A tyrosine projects from a β-strand of a PilZ domain-containing protein from Methylobacterium and, with a nearby proline, valine and isoleucine, offers a binder a hydrophobic surface. Lysines and arginines supply much of the charge around it. The binder considered here is a helical minibinder of 64 residues. Every structure and every judgement of binding below comes from prediction, and nothing has been measured.

The target sequence is MSERRSEARYKVILPALCWGRHRQNFYAVTDDLSSDGIRFKSSVVPAVDERLTCSIRHAGSLEAIVVRAEAASFAIRVLSADHPLGLVVQSLLSVAKSQNPQPLVTRIHPRIVPEIQDVLVTTEAGSMLPGRVINISASGVAVSMEEPLDVGTLIVIGNTRAKVARRFDNGIGASFLSPLHEDAVGPHVVL

The starting binder is MSEAEKELLEKFIAKGFSEEEFFEIWKAAKSAFYDYYAGDDEPSEDDIEELIVDVLLDFVEELQ

Folding the sequences together gives this model.
């Protein structure tokens, strides 16, 4: 199948109050957004096809439908908003810049979400652990996995050598020992 | 728990959040920032914590 360019996504970190007809209100935090929708981190994960209202500072109230649900995250498609979506995106992008001012450093390599996300993480001892790529750049990768490895651990992700740089509850961030070639970083990337 | 995290929790409690609600919001924000900087050696973990605190403080201070 023909694959076009990955959809542009913008990192924005904002708490959101979410509610629906059949559940108590819950808080989530935005992870990123695109023209098609918003991804959230949350311990409360709504069902696919569930209708929600999400109140996000600087974006107002959004009417949404859940399109993906995973452990500790979900994605919505926006059905309607208080303001035209373009203005909402501009407002959120302005907030994102202030949240990550990086006055000294701009991220050198953009992060993308690959089409093939399933991967095996191999330790030096030879253990093979299943993982799921969250995003990737030329310099590194975020991988969701049940038993995150310690910072500093040398690993092979698929066929690419890396070092664990960060741990989070459901995964790791790893820095490639040699950056990927820029041509290799796109929706079709295979590690 | 860091001193900054403890001070932030107190502000959340004052605005009517439970400790559990605060912890879940904190964990979600940390996860989102760690996803963003996964594989990067900078910013440091302390720098990321400061970003989390700034974002959540701004949120809680602006609640009615």

Initially, the binder's second helix lies across target Ile13, Pro15, Tyr27 and Val29, and its Asp35 pairs with target Lys41. The following loop reaches target Arg107, Arg111 and Arg166, while the third helix meets target Pro15, Arg57 and Gln99. All mutations are in the binder, and each mutant is compared with the parent sequence, meaning the best design so far.

Pro43Met leaves predicted binding about the same, and the parent sequence stays. This loop position hydrogen-bonds to target Arg166 through its backbone, which methionine also does. Binder Asp40 loses its links to target Arg111 and Arg166, while binder Glu62 gains a hydrogen bond to target His58.

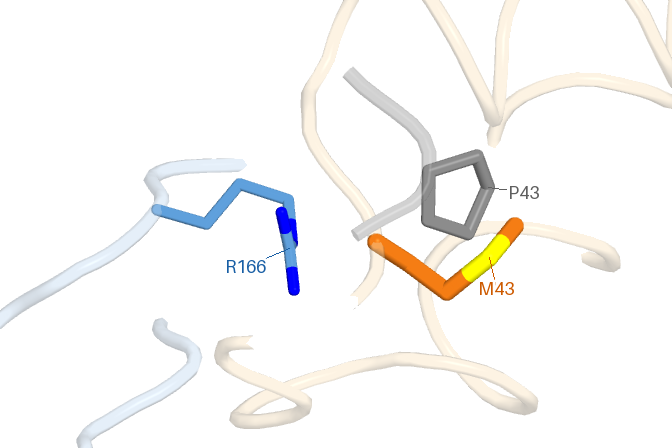
Pro43Met beside target Arg166, with the old side chain in gray, the new one in orange and the target in blue. The close-ups each come from a single predicted structure, whose polar contacts are dashed; the discussion ignores those that don't recur across predictions.

The mutant combining Ala32Ser, Tyr36Trp, Tyr37Ser and Leu51Ala performs much like its parent in silico and is not kept. In a shifted pose, the serine at 32 trades nonpolar packing for hydrogen bonds to target Lys11, Thr30 and Asp31, and the tryptophan reaches target Leu104 and Val105. Backbone bonds from positions 36 to 38 to the target's arginines disappear, so gains and losses may cancel.

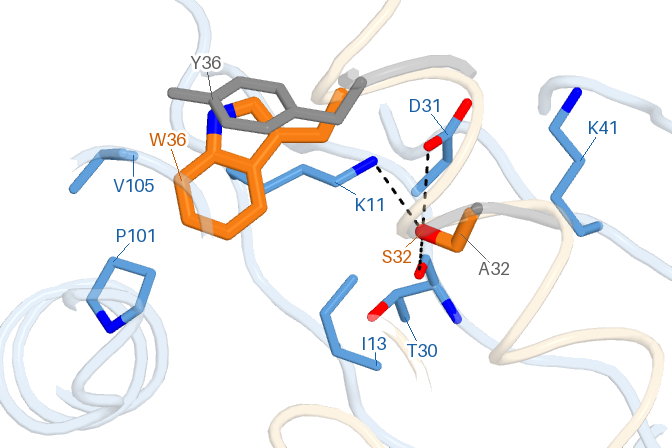
Tyr36Trp and Ala32Ser near target Lys11, Asp31 and Val105, with the old binder laid onto the new pose.

Asp35Tyr, in the second helix, is predicted to bind more weakly and is dropped. The aspartate sits near the like charge of target Asp31, but forms a salt bridge with target Lys41. The mutant cannot be placed reliably, suggesting that the charge pair matters or that an aromatic ring does not fit.

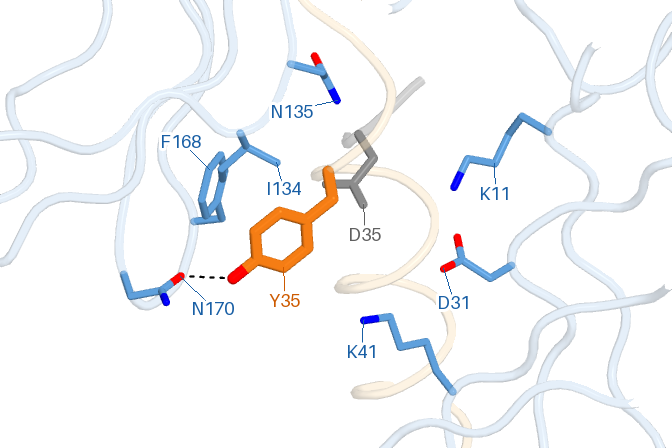
Asp35Tyr among target Asp31, Lys41 and Asn135.

Pro43Val outperforms the starting design in silico and gives a new parent sequence. The backbone bond to target Arg166 persists, binder Glu62 gains one to target Arg57, and a few other contacts lapse. These changes do not readily explain why valine helps where methionine does not, although its β-branching may favor a useful loop conformation.

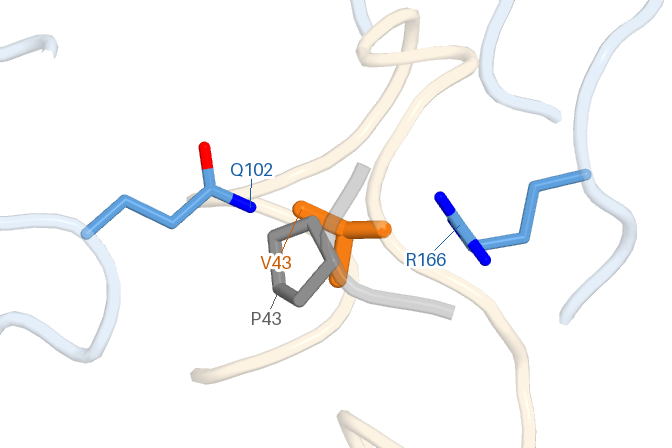
Pro43Val with target Gln102 and Arg166.

With Leu51Ile, the design is less likely to bind, by the model, so leucine stays. That third-helix side chain rests against target Pro101, whereas the mutant has no dependable pose. Moving the branch closer to the backbone may disturb this contact or the helix itself.

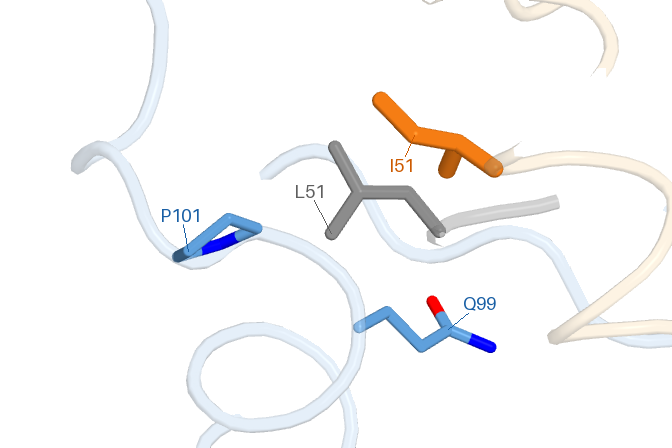
Leu51Ile near target Gln99 and Pro101.

Together, Ala32Gln, Glu42Arg and Val55Ile underperform severely in silico and are discarded. In the parent, binder Ala32 lies against target Ile13 and binder Val55 against target Gln99, while position 42 has no lasting partner. The mutant's placement is uncertain. Crowding at 32 or added positive charge near the target's arginines could contribute, but no single mutation can be blamed.

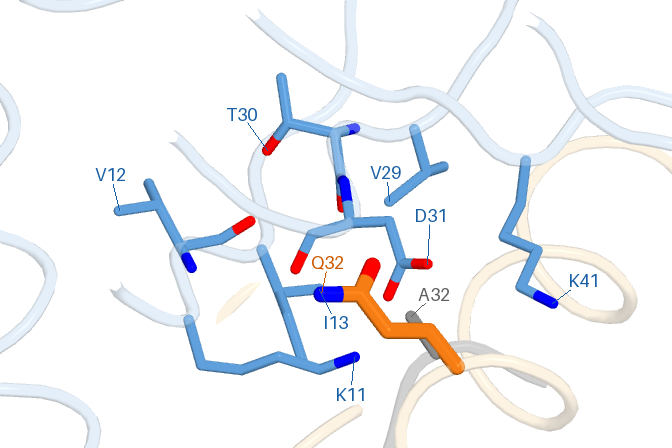
Ala32Gln, laid onto the earlier pose, near target Lys11, Ile13 and Asp31.

Val55Ala weakens predicted binding and is not retained. Alanine lacks the two methyl groups that valine can present to target Gln99, and no trustworthy arrangement of the complex emerges. The third helix may need some hydrophobic bulk here.

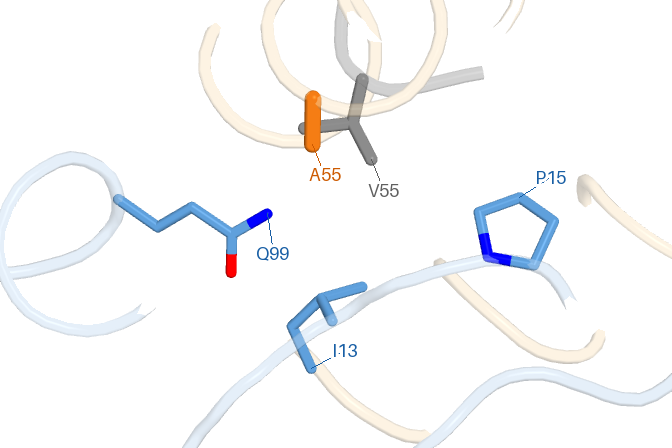
Val55Ala with target Ile13, Pro15 and Gln99.

A mutant carrying Glu24Asn, Glu45Trp, Ile48Val and Leu63Trp is about as likely to bind as its parent, by the model, and is set aside. The asparagine preserves a hydrogen bond to target Ser43, and the tryptophans at 45 and 63 find target Phe168 and Tyr27, respectively. Position 48 stays out of contact. Extra aromatic packing thus brings no net benefit in this combination.

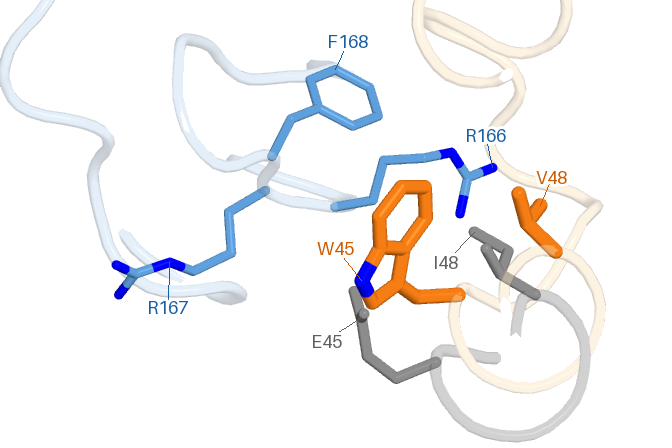
Glu45Trp and Ile48Val with target Arg166, Arg167 and Phe168.

Glu24Ser is predicted to bind far more tightly and is carried forward. Both side chains hydrogen-bond from the second helix to target Ser43, but serine is shorter and uncharged. Binder Phe59 now packs against target Tyr27, while binder Ile25 leaves target Pro15. The smaller residue plausibly lets the helices settle better on the strands.

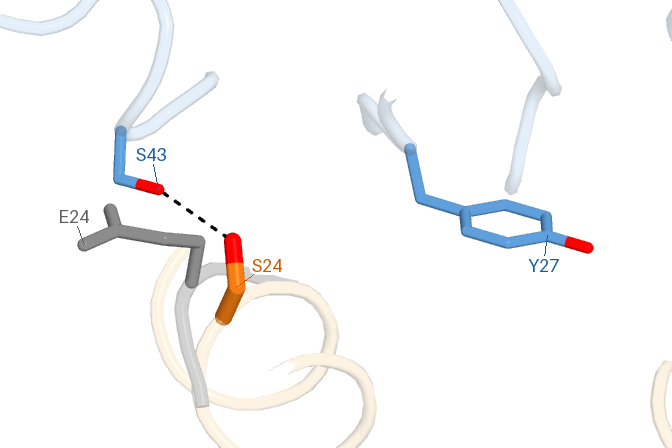
Glu24Ser beside target Tyr27 and Ser43.

The set Ile25Met, Ala28Ile, Ala32Leu and Glu42Asp underperforms in silico, leaving the parent sequence unchanged. Each enlarged helix residue reaches more of the target, with methionine adding Pro15, isoleucine Ser42, and leucine Val29 and Lys41; the aspartate has no steady partner. However, binder Ser24 loses its bond to target Ser43, and binder Ala29 and Ser31 lose packing. The added bulk may prop the helix away from the strands.

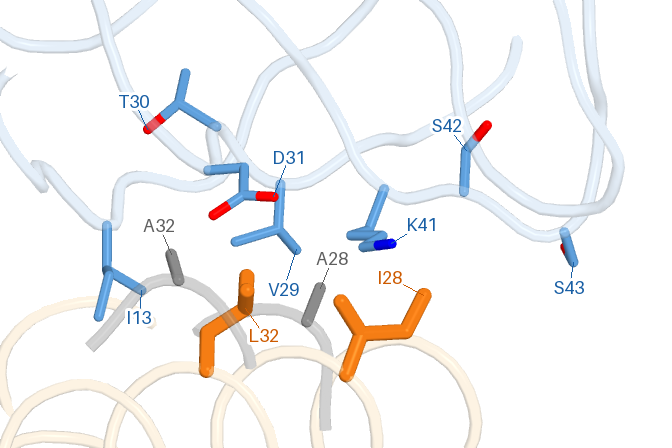
Ala32Leu and Ala28Ile against target Ile13, Val29, Lys41 and Ser42.

The set Phe17Val, Phe33Tyr, Tyr36Leu and Ala38Glu makes the design more likely to bind, by the model, and all four enter the parent sequence. Positions 17 and 33 keep their respective partners, target Tyr27 and Ile13. The leucine touches target Ile13 as well as Lys11, whereas the glutamate gives up alanine's contact with target Phe168. As the pose shifts, binder Asp58 forms a salt bridge with target Arg57 and binder Val55 meets target Pro15. The gain may reflect this overall reseating.

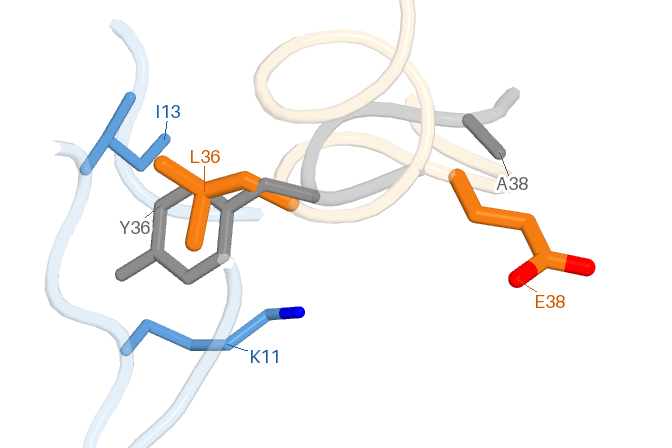
Tyr36Leu and Ala38Glu with target Lys11 and Ile13, the old binder laid onto the new pose.

Gly39Asp makes little difference to predicted binding and is not adopted. The loop glycine has no regular partner, while aspartate packs against target Arg107. The charges are complementary, but no salt bridge appears, which may explain the lack of benefit.

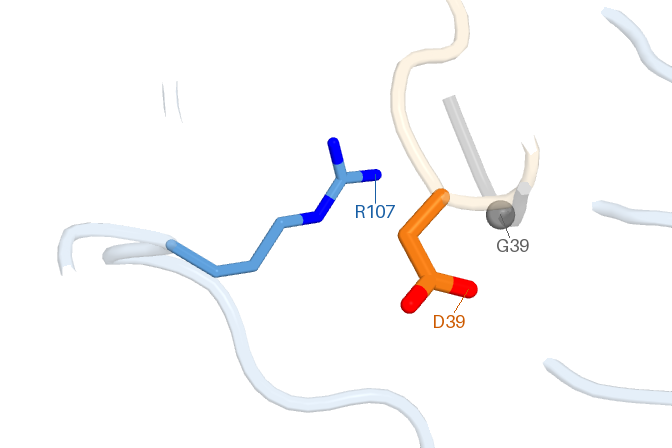
Gly39Asp beside target Arg107, with the old binder laid onto the new pose.

Ser24Thr roughly matches its parent in silico, so serine remains. Threonine loses the hydrogen bond to target Ser43 and only grazes that residue and target Tyr27 and Ser42. Since this costs little, serine's advantage over glutamate probably owes more to small size or neutrality than to the bond.

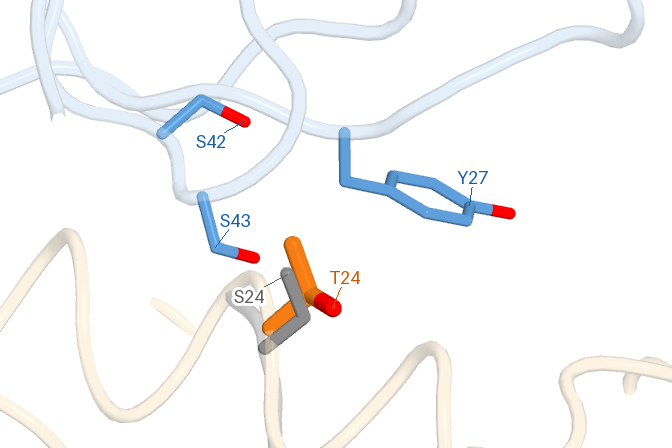
Ser24Thr near target Tyr27, Ser42 and Ser43, with the old binder laid onto the new pose.

With Tyr34Glu, Asp41Pro and Glu62Ser, the mutant is predicted to bind more tightly and becomes the parent sequence. Position 34 has no stable contact before or after, and the serine still touches target Arg57 without glutamate's salt bridge. Proline, replacing an unengaged aspartate, sets its nonpolar ring against target Gly140, Val141 and Ala142. Binder Glu42 and Val43 gain hydrogen bonds to target Ser137 and Arg166, respectively. A stiffer, better-seated loop is a reasonable inference, although the proline is not tested alone.

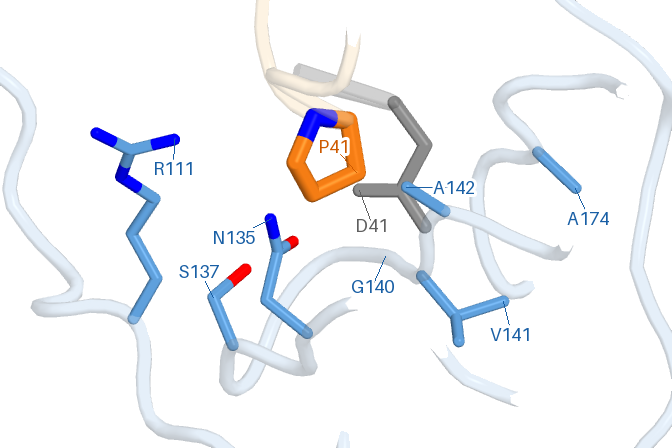
Asp41Pro near target Gly140, Val141 and Ala142, with the old binder laid onto the new pose.

Gly39Asp, made in this altered loop, is again neutral in silico and is left out. The backbone bond at 39 moves from target Asn135 to target Arg111, while binder Glu42 loses its salt bridge with target Arg107. The loop seems to exchange one set of contacts for another of similar value.

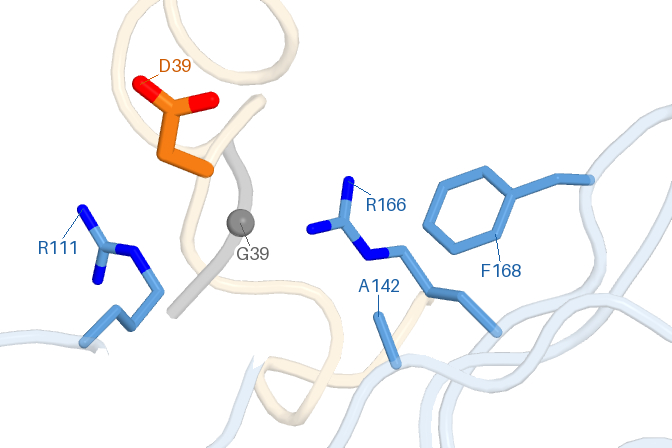
Gly39Asp with target Arg111, Ala142, Arg166 and Phe168.

Ala28Ile on its own is predicted to bind far more weakly and is rejected. Isoleucine retains alanine's contacts with target Val29 and Lys41 and adds target Ser42. Yet binder Ser31 loses its hydrogen bond to target Lys41, and the loop loses bonds to target Arg166 and Ser137. A bulky, branched side chain probably acts as a wedge here, consistent with the earlier mutant containing it.

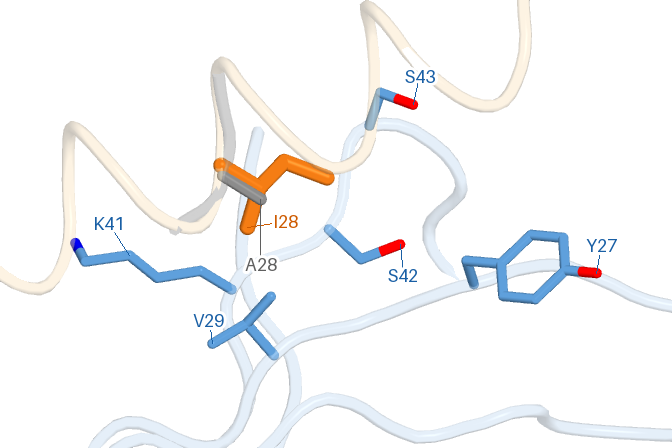
Ala28Ile against target Val29, Lys41 and Ser42, with the old binder laid onto the new pose.

The best design overall carries Phe17Val, Glu24Ser, Phe33Tyr, Tyr34Glu, Tyr36Leu, Ala38Glu, Asp41Pro, Pro43Val and Glu62Ser. It far outperforms the starting binder in silico, and its interface is predicted with confidence.

Its sequence is MSEAEKELLEKFIAKGVSEEEFFSIWKAAKSAYEDLYEGDPEVSEDDIEELIVDVLLDFVESLQ

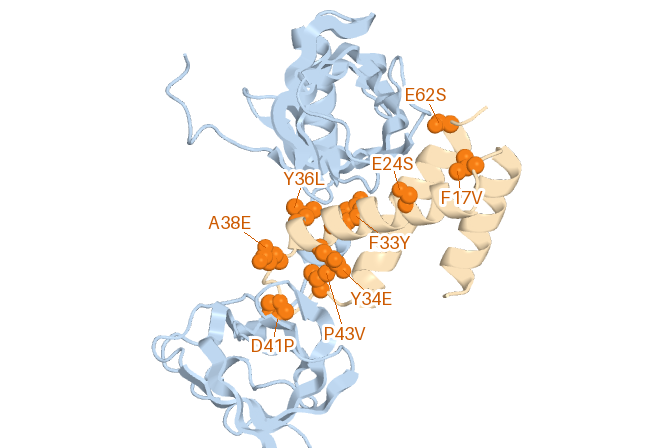
The final complex, with the target in pale blue, the binder in pale orange and the side chains that differ from the start as orange spheres.

For this target, the predictions favor a helix lying close against the strands, with a small neutral residue at binder position 24, alanine at 28, and aspartate at 35 to pair with target Lys41. Alanine also suits position 32, though the evidence comes only from combined mutations. Nonpolar packing is carried by binder Ile25, Tyr33, Leu36, Val55, Leu56 and Phe59, which together cover target Ile13, Pro15, Tyr27 and Val29. The favored loop has valine at 43, proline at 41 against target Gly140 to Ala142, and acidic residues at 40 and 42 facing target Arg107.

The predictions argue against isoleucine at 28, tyrosine at 35, isoleucine at 51 and alanine at 55, and suggest caution with large residues at 32. They do not reward added contacts as such, since a larger side chain can touch more of the target while hydrogen bonds elsewhere in the interface are lost.